# Tuning a minibinder against shikimate dehydrogenase

The target was bacterial shikimate dehydrogenase: MATYTPADRPTLYFIGVTTKSSSIMKVFPAWADLLRLGDVTIKGIDFPPGASPESYRAAVAFIKQDPLSLGALVTTHKIDLFNACGDLFDHVDPLAALLGETSCLAKHDGKLHCYAKDPISSGLTLEGFLPEHAFEQPREVLILGAGGACIAISWYLMHPSRGNNRPARLIVSDRSEKRLAELAALHQQFDPDFHVSYHLVQSAIESDALINALAPGSVIINATGMGKDLPGSPISSAAHFPENSIVWELNYRGELTFLHQARSQQQAQQLQLEDGWNYFIHGWTQVIAEVFELPADAVTNKAFNSLSDCAARVSGQENAR

The starting minibinder was: MSKDDLTFKEVMDGLKRMADPDDPEIRKAIEEAEAAEGPDGKIDLESSRAMDLLIWLIFMKSR

The predicted pose of the binder on its target:
């Protein structure tokens, strides 16, 4: 069981798989200056996929008890950490309770809170690249991967309040039958009448078949960790993207094999490509706003552009942004 | 605390803390969610959907 050294200055944590590879390690110090957060630092906590419940509990208990540990962003481990640490949370945000996951730990008035910020971040990101009223004409959405990102994205996209601006249907694939069943149960809670299909896939060829069958103008999302913390891609180079597809790679770093596969067809198929950069910025700034008790407008709208430009400069991403 | 241990009142109290109490749309959504409260104070499918509509409204107003 890992042991944690008490923080010697106010500290934000990043709980993930390979946290030192994240641009946030350079970006957060610059944002701390821009947002006037004071003498703060960021530290990573790494777990392999499928880490033990005891590992998650040790990290969360440490953050809860340590006076200078302020909170955390959680990426890959959102569902497992939420399930393992339920009794450690003094307060569970209603959206975290609904979704069964947490992406944000914060301490307010000495109490440990958990939040699900991914629906907000996903919604803001989708609105930034999708056409206005994108689903008022029939479009299918394929999400590769049935983890926490898929839960958040599907909550946003299929929400009844969106009326006729919802996908014609959602198509979700994953390597885990258990994950697909859990997702299906959540989707019954969200809207039992919404068209969703679930596909257990064990190979890239099976995922290729899902992409190849989509209508023109479909939205295709890589919500797996493949091409970032895990090698490869959910599809093969033989996958054929439908004409005018909108393709979103949730990862912004790593090999990004899925994104490169889509890019190789971009001109021929007139694809619109979105990588994970804006999603990374929205994801972090929503958590930072919660942990540091900033108002929403400190990280949205015009402030978002300033934070994104700053991040691009300090991470060496200006040409790609 | 696991997802299954939360009561309707605990979740609604959290939502009310996040929401502007003077916003007429928020007030109406809170009333509708409270009217959907299930038996024994547990969250059932209907109350979960009503609270989800309130969550959506809070989300839209916070962005």
């Amino acid at each position: 069981m890992a042991t944690y050294t008490p923080a010697d200055r106010p500290t934000l944590y990043f709980i993930g798989v390979t946290t030192k590879s994240s641009s946030i390690m350079k970006v957060f110090p610059a944002w701390a200056d821009l947002l006037r957060l004071g003498d703060v630092t960021i530290k990573g906590i790494d777990f392999p996929p499928g880490a033990s419940p005891e590992s998650y509990r040790a990290a969360v208990a440490f953050i809860k008890q340590d006076p200078l540990s302020l909170g955390a962003l959680v990426t890959t481990h959102k569902i497992d950490l939420f399930n393992a640490c339920g009794d450690l949370f003094d307060h569970v945000d209603p959206l975290a309770a609904l979704l069964g996951e947490t992406s944000c730990l914060a301490k307010h008035d000495g109490k440990l809170h958990c939040y699900a910020k991914d629906p907000i971040s996903s919604g803001l990101t989708l609105e930034g690249f999708l056409p206005e009223h994108a689903f008022e004409q029939p479009r299918e959405v394929l999400i590769l991967g049935a983890g926490g990102a898929c839960i958040a994205i599907s909550w946003y996209l299929m929400h009844p309040s969106r009326g006729n601006n919802r996908p014609a249907r959602l198509i979700v694939s994953d390597r885990s039958e258990k994950r697909l069943a859990e997702l299906a149960a959540l989707h019954q809670q969200f809207d039992p009448d919404f068209h969703v299909s679930y596909h257990l896939v064990q190979s890239a060829i099976e995922s290729d078949a899902l992409i190849n069958a989509l209508a023109p103008g479909s939205v295709i999302i890589n919500a797996t960790g493949m091409g970032k913390d895990l090698p490869g891609s959910p599809i093969s180079s033989a996958a054929h993207f439908p004409e005018n597809s909108i393709v979103w790679e949730l990862n912004y770093r790593g090999e990004l094999t899925f994104l490169h596969q889509a890019r190789s067809q971009q001109q021929a198929q007139q694809l619109q490509l979105e990588d994970g950069w804006n999603y990374f910025i929205h994801g972090w700034t929503q958590v930072i706003a919660e942990v540091f008790e900033l108002p929403a407008d400190a990280v949205t709208n015009k402030a978002f552009n300033s934070l994104s430009d700053c991040a691009a400069r300090v991470s060496g991403q200006e040409n790609a942004r | 605390m696991s997802k299954d241990d939360l009561t309707f009142k605990e979740v609604m109290d959290g939502l009310k803390r996040m929401a502007d109490p003077d916003d007429p749309e928020i007030r109406k959504a809170i009333e509708e969610a409270e009217a959907a409260e299930g038996p024994d104070g547990k969250i059932d499918l209907e109350s979960s959907r009503a609270m989800d509509l309130l969550i959506w409204l809070i989300f839209m107003k916070s962005r």

Every structure and binding effect described here was predicted by computer rather than measured.

## Helices 1 and 3 and the C-terminal tail

The first step made I55A in the starting design, which served as the reference until a variant outperformed it. Binder I55, in helix 3, rested against target P94, L95 and W155. Predicted affinity decreased sharply, and the variant had no reliable binding pose. Alanine was probably too short to fill that hydrophobic patch.

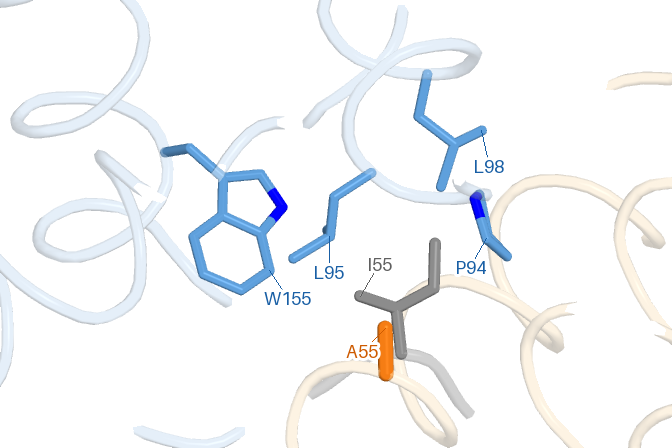
I55A beside target P94, L95 and W155, with the old side chain gray, the new one orange and target residues blue. Only one of the repeated predictions is pictured each time, with dashes for its possible hydrogen bonds; the discussion ignores those that don't recur across predictions.

Next came M1L with W56T. Binder M1 touched target G86, while W56 lay against target W155, Y156, H159, S161 and R162. The pair underperformed badly in silico and could not be placed with confidence. Losing the broad tryptophan ring was a plausible cause, though neither mutation was tested alone.

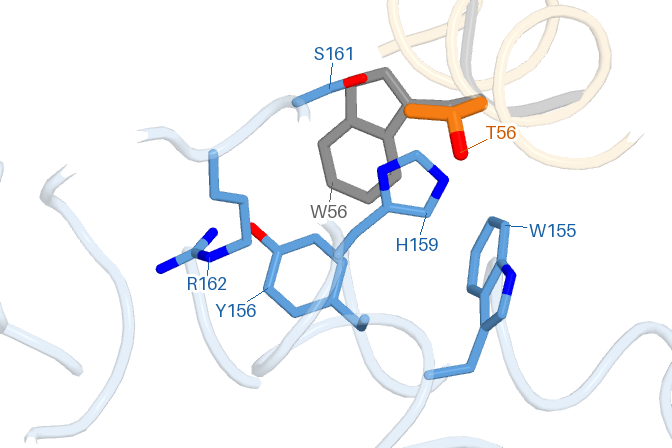
W56T, laid onto the reference pose, near target W155, Y156 and H159.

R63K changed the binder's last residue, which formed a salt bridge with target E127. Predicted binding was essentially unchanged, and the reference kept arginine. Lysine preserved the bridge, suggesting that either positive side chain could serve.

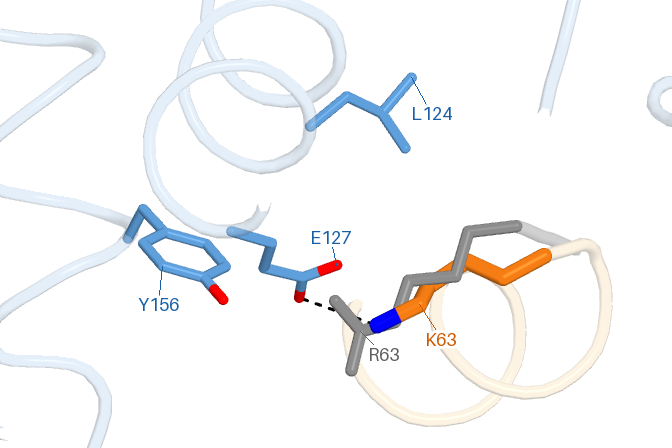
R63K near target L124, E127 and Y156.

In binder helix 1, M18F replaced a methionine that leaned on target P94. The variant was predicted to bind much more weakly, with no dependable pose. A rigid ring may not have fitted where flexible methionine did.

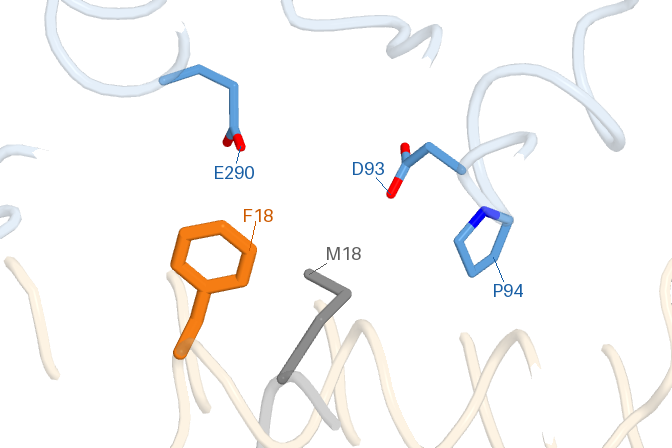
M18F beside target D93, P94 and E290.

Back in helix 3, R49Q was combined with D52L. Binder R49 contacted target P192, while D52 touched target L98 and hydrogen-bonded to W155 and H159. Predicted binding was reduced. With the pose uncertain, the contacts could not say which mutation was responsible.

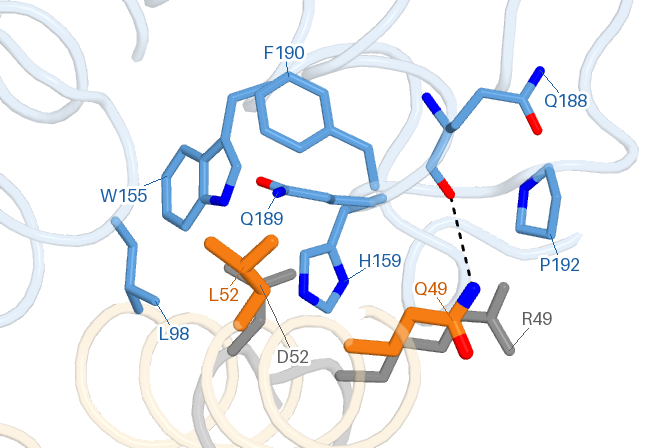
D52L and R49Q near target W155, H159 and P192.

D52G and W56A then altered two binder residues that both contacted target W155 and H159. Predicted affinity decreased steeply, and no convincing complex emerged. The pair removed considerable packing surface, and glycine may also have loosened the helix.

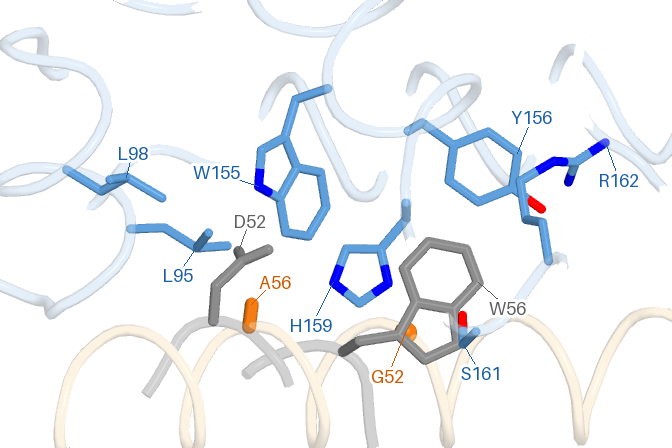
W56A and D52G facing target W155, Y156 and H159.

## The loops at either end

K3Y and L6K changed the binder's N-terminal loop. K3 touched target L98 and hydrogen-bonded to its backbone, and L6 sat against target V92 and A97. This variant greatly underperformed the reference in silico. Its placement was unresolved, but a charge on that nonpolar patch could have been costly, as could tyrosine at position 3.

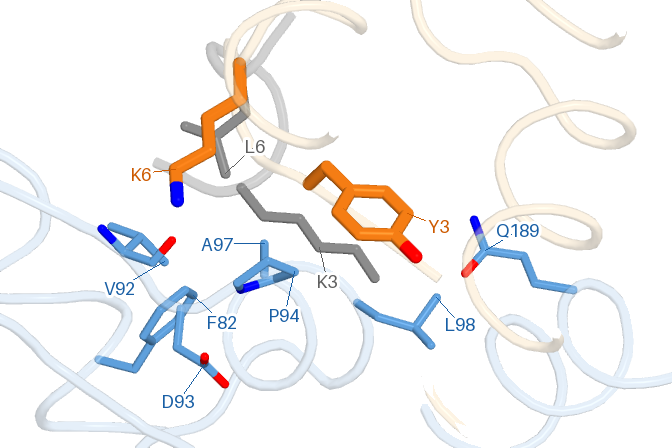
K3Y and L6K, laid onto the reference pose, near target V92, A97 and L98.

L6Q revisited the same leucine, together with L53I at a helix 3 residue that only grazed target H159 and S161. Predicted binding was greatly reduced, again without a trustworthy pose. Both this step and the previous one made position 6 polar, hinting that it needed a hydrophobic surface.

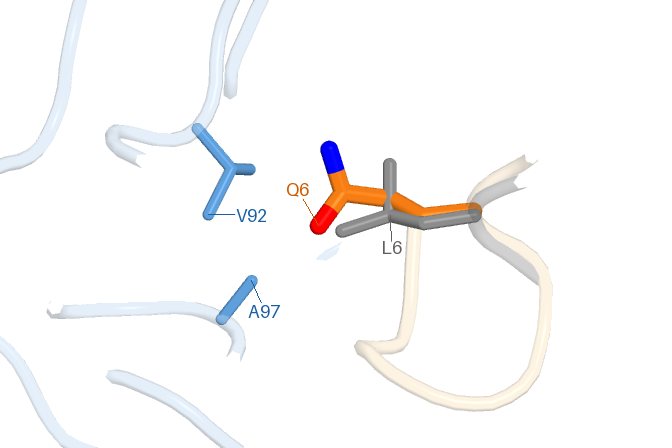
L6Q beside target V92 and A97.

The next step paired K3I with R63Y, replacing the binder's partners for the target's L98 backbone and E127. The result was predicted to bind more weakly, in no well-defined orientation. Both mutations removed a positive charge, and either loss might have mattered.

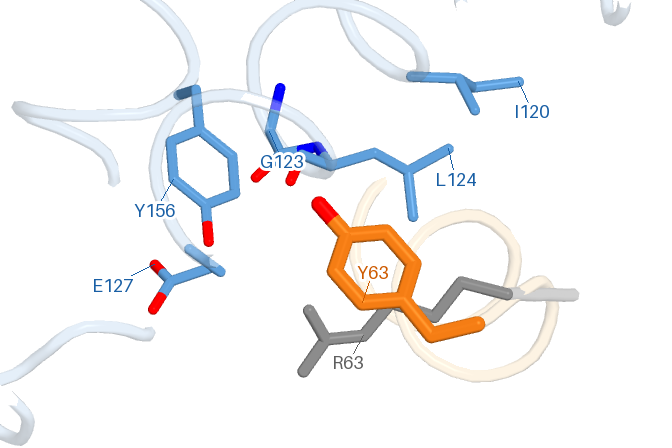
R63Y near target L124, E127 and Y156.

R63E, on its own, reversed the charge facing target E127. Predicted affinity decreased, and the pose became unreliable. Repulsion between the glutamates was a likely reason, consistent with lysine having been tolerated here.

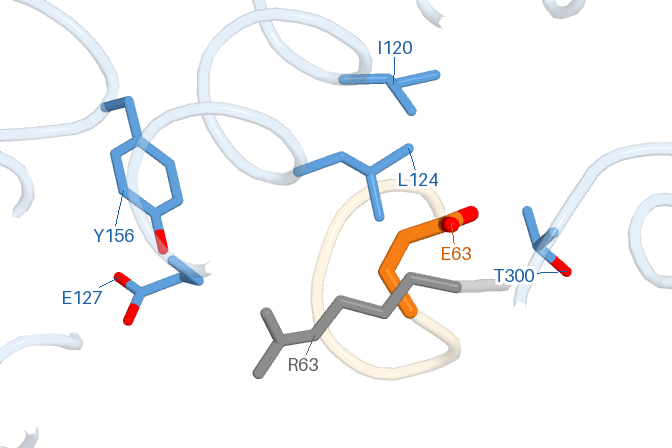
R63E near target L124, E127 and T300.

## Helix 3 opposite target L98 and W155

D52I put a branched hydrocarbon in place of the binder aspartate that hydrogen-bonded to target W155 and H159. It underperformed in silico and found no settled pose. Isoleucine, like leucine earlier, may have given up those bonds without fitting well enough to compensate.

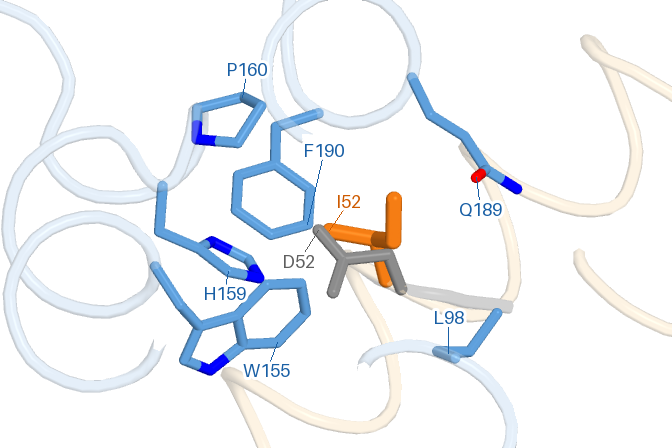
D52I among target L98, W155 and H159.

D52F exchanged the same aspartate for an aromatic ring. Predicted affinity increased, and this variant became the reference. F52 kept contact with target L98 and W155, retained the backbone hydrogen bond to H159, and also reached L99, Q189 and F190. Elsewhere, binder V11 met target L98, and binder S48 and R49 met target Q189. The flat ring apparently filled a largely hydrophobic pocket better than isoleucine could, repaying the lost side-chain hydrogen bonds.

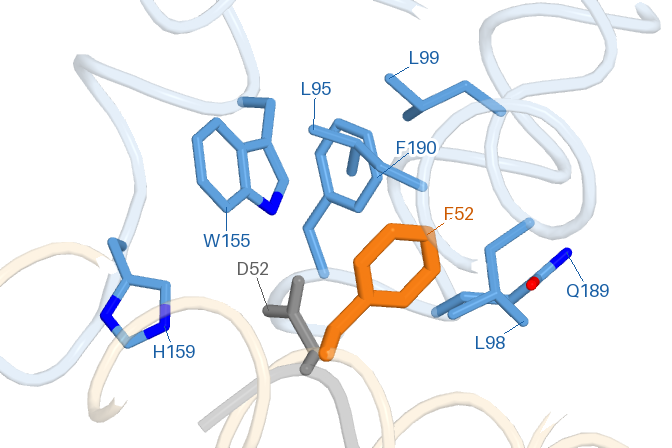
D52F among target L98, L99, W155 and F190.

## The N-terminal loop and the helices beside it

L6Y and L53K followed. In the new reference, binder L6 touched target A97, and L53 lay against target H159 and P160. Predicted binding was improved, so both mutations were carried forward. Y6 spread across target F82, V92 and A97, whereas K53 only brushed H159 and S161. Binder M1 also gained a backbone-to-backbone hydrogen bond with target N83. Tyrosine's wider packing seemed the likelier explanation, although this step did not isolate it.

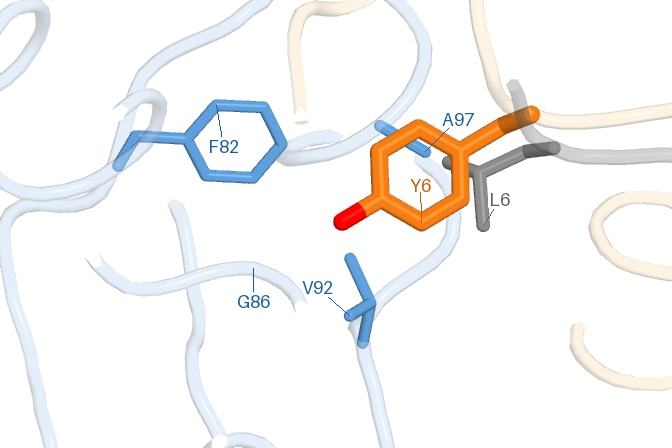
L6Y beside target F82, V92 and A97.

Y6A then replaced that tyrosine, while L15M changed a binder helix 1 residue resting on target P94. The variant was predicted to bind more weakly than the reference. M15 still met P94, but A6 scarcely reached target A97 and no longer touched F82 or V92. That pointed to the missing ring, without ruling out an effect of L15M.

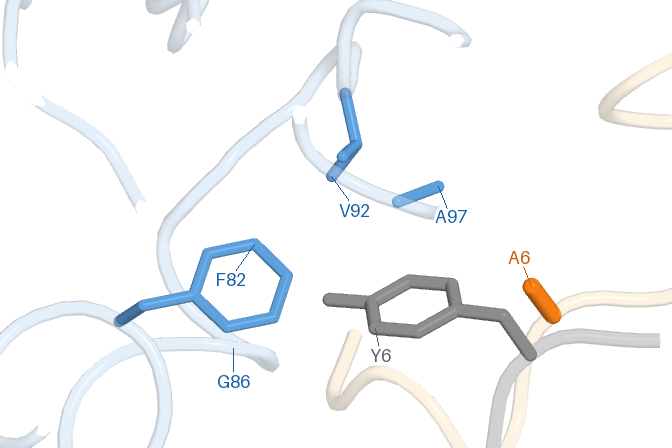
Y6A beside target F82, V92 and A97.

K3R arrived with L45P. By this stage binder K3 contacted target G100, and L45, in helix 3, sat against target Q188 and Q189. The pair outperformed the reference in silico and replaced it. R3 touched target G100 and L186 and hydrogen-bonded to both Q189 and the L98 backbone. P45 only skimmed Q189, but binder S48 and R49 gained hydrogen bonds to target Q189 and the Q188 backbone, respectively. Arginine's reach and multiple donors may have linked separate stretches of the target, and proline may have helped helix 3 settle differently.

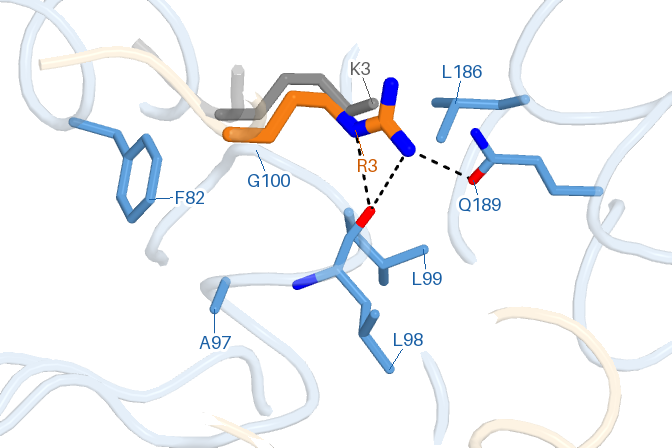
K3R near target L98, G100, L186 and Q189.

M1D and R3Q changed the binder methionine beside target N83 and G86, along with the arginine spanning target L98 and Q189. Predicted affinity decreased markedly, and neither mutation was kept. D1 made no consistent contact, and Q3 merely grazed target N83. The tip of the loop appeared to have lost its hold, through either mutation or both.

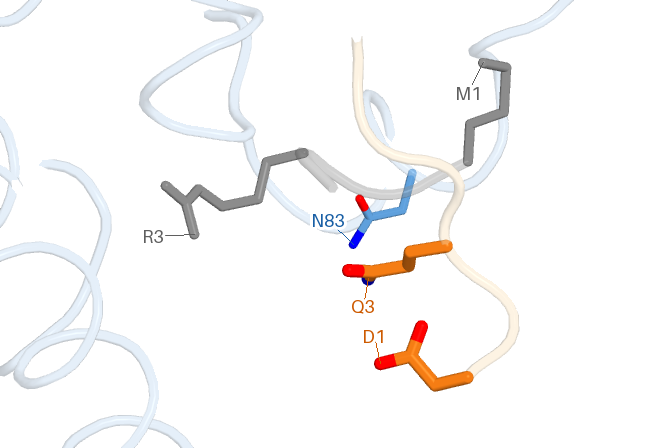
R3Q and M1D near target N83, with the old binder laid onto the new pose.

Y6R was combined with F52W. Binder Y6 covered target F82, V92 and A97, while F52 nestled among target L95, L98, L99, W155 and F190. Predicted binding was severely reduced, and no credible pose remained. Arginine may have suited the nonpolar patch poorly, or tryptophan may have overfilled the pocket.

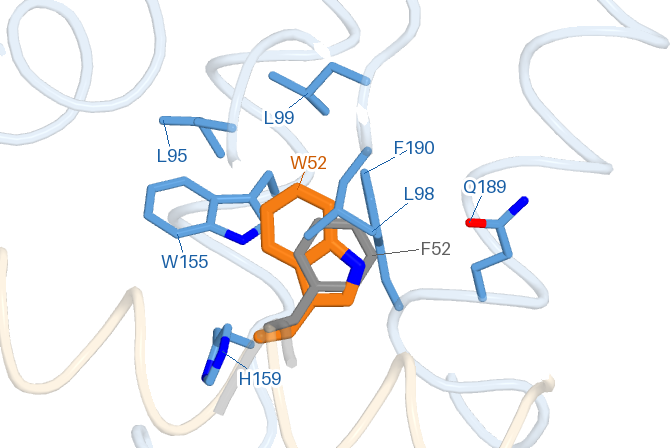
F52W among target L95, L99, W155 and F190.

## The interface as a whole

The best design carried K3R, L6Y, L45P, D52F and L53K, and was predicted to bind far more tightly than the starting one, with a confidently modelled interface.

Its sequence was: MSRDDYTFKEVMDGLKRMADPDDPEIRKAIEEAEAAEGPDGKIDPESSRAMFKLIWLIFMKSR

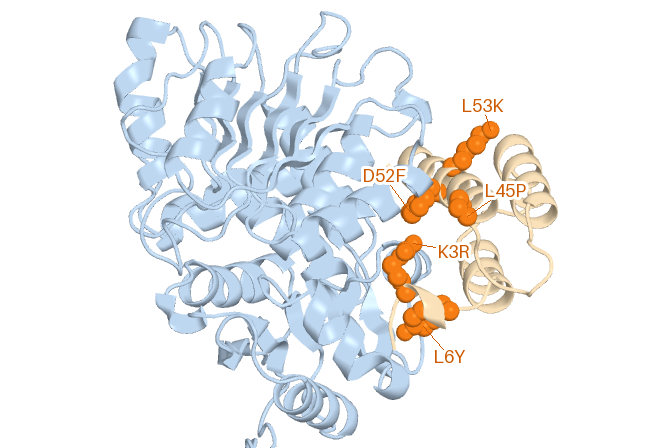
The final complex, with the target pale blue, the binder pale orange and side chains that differ from the start as orange spheres.

The predictions favored a hydrophobic center on binder helix 3, with F52, I55 and W56 gathered around target W155. Single mutations supported phenylalanine over aspartate or isoleucine at position 52, and isoleucine over alanine at 55. The case for a large ring at 56 rested on paired mutations.

Around that center, they favored flexible methionine at binder position 18 against target P94, and a positive charge at 63 opposite target E127. In the N-terminal loop, tyrosine at 6 supplied aromatic packing and arginine at 3 supplied hydrogen bonds, though each arrived with a second mutation.

Predicted binding suffered in variants that shrank binder residues 55 or 56, put phenylalanine at 18 or removed the positive charge at 63. Less directly, the paired steps argued against tryptophan at 52, an uncharged residue at 3, and alanine, glutamine or a positive charge at 6.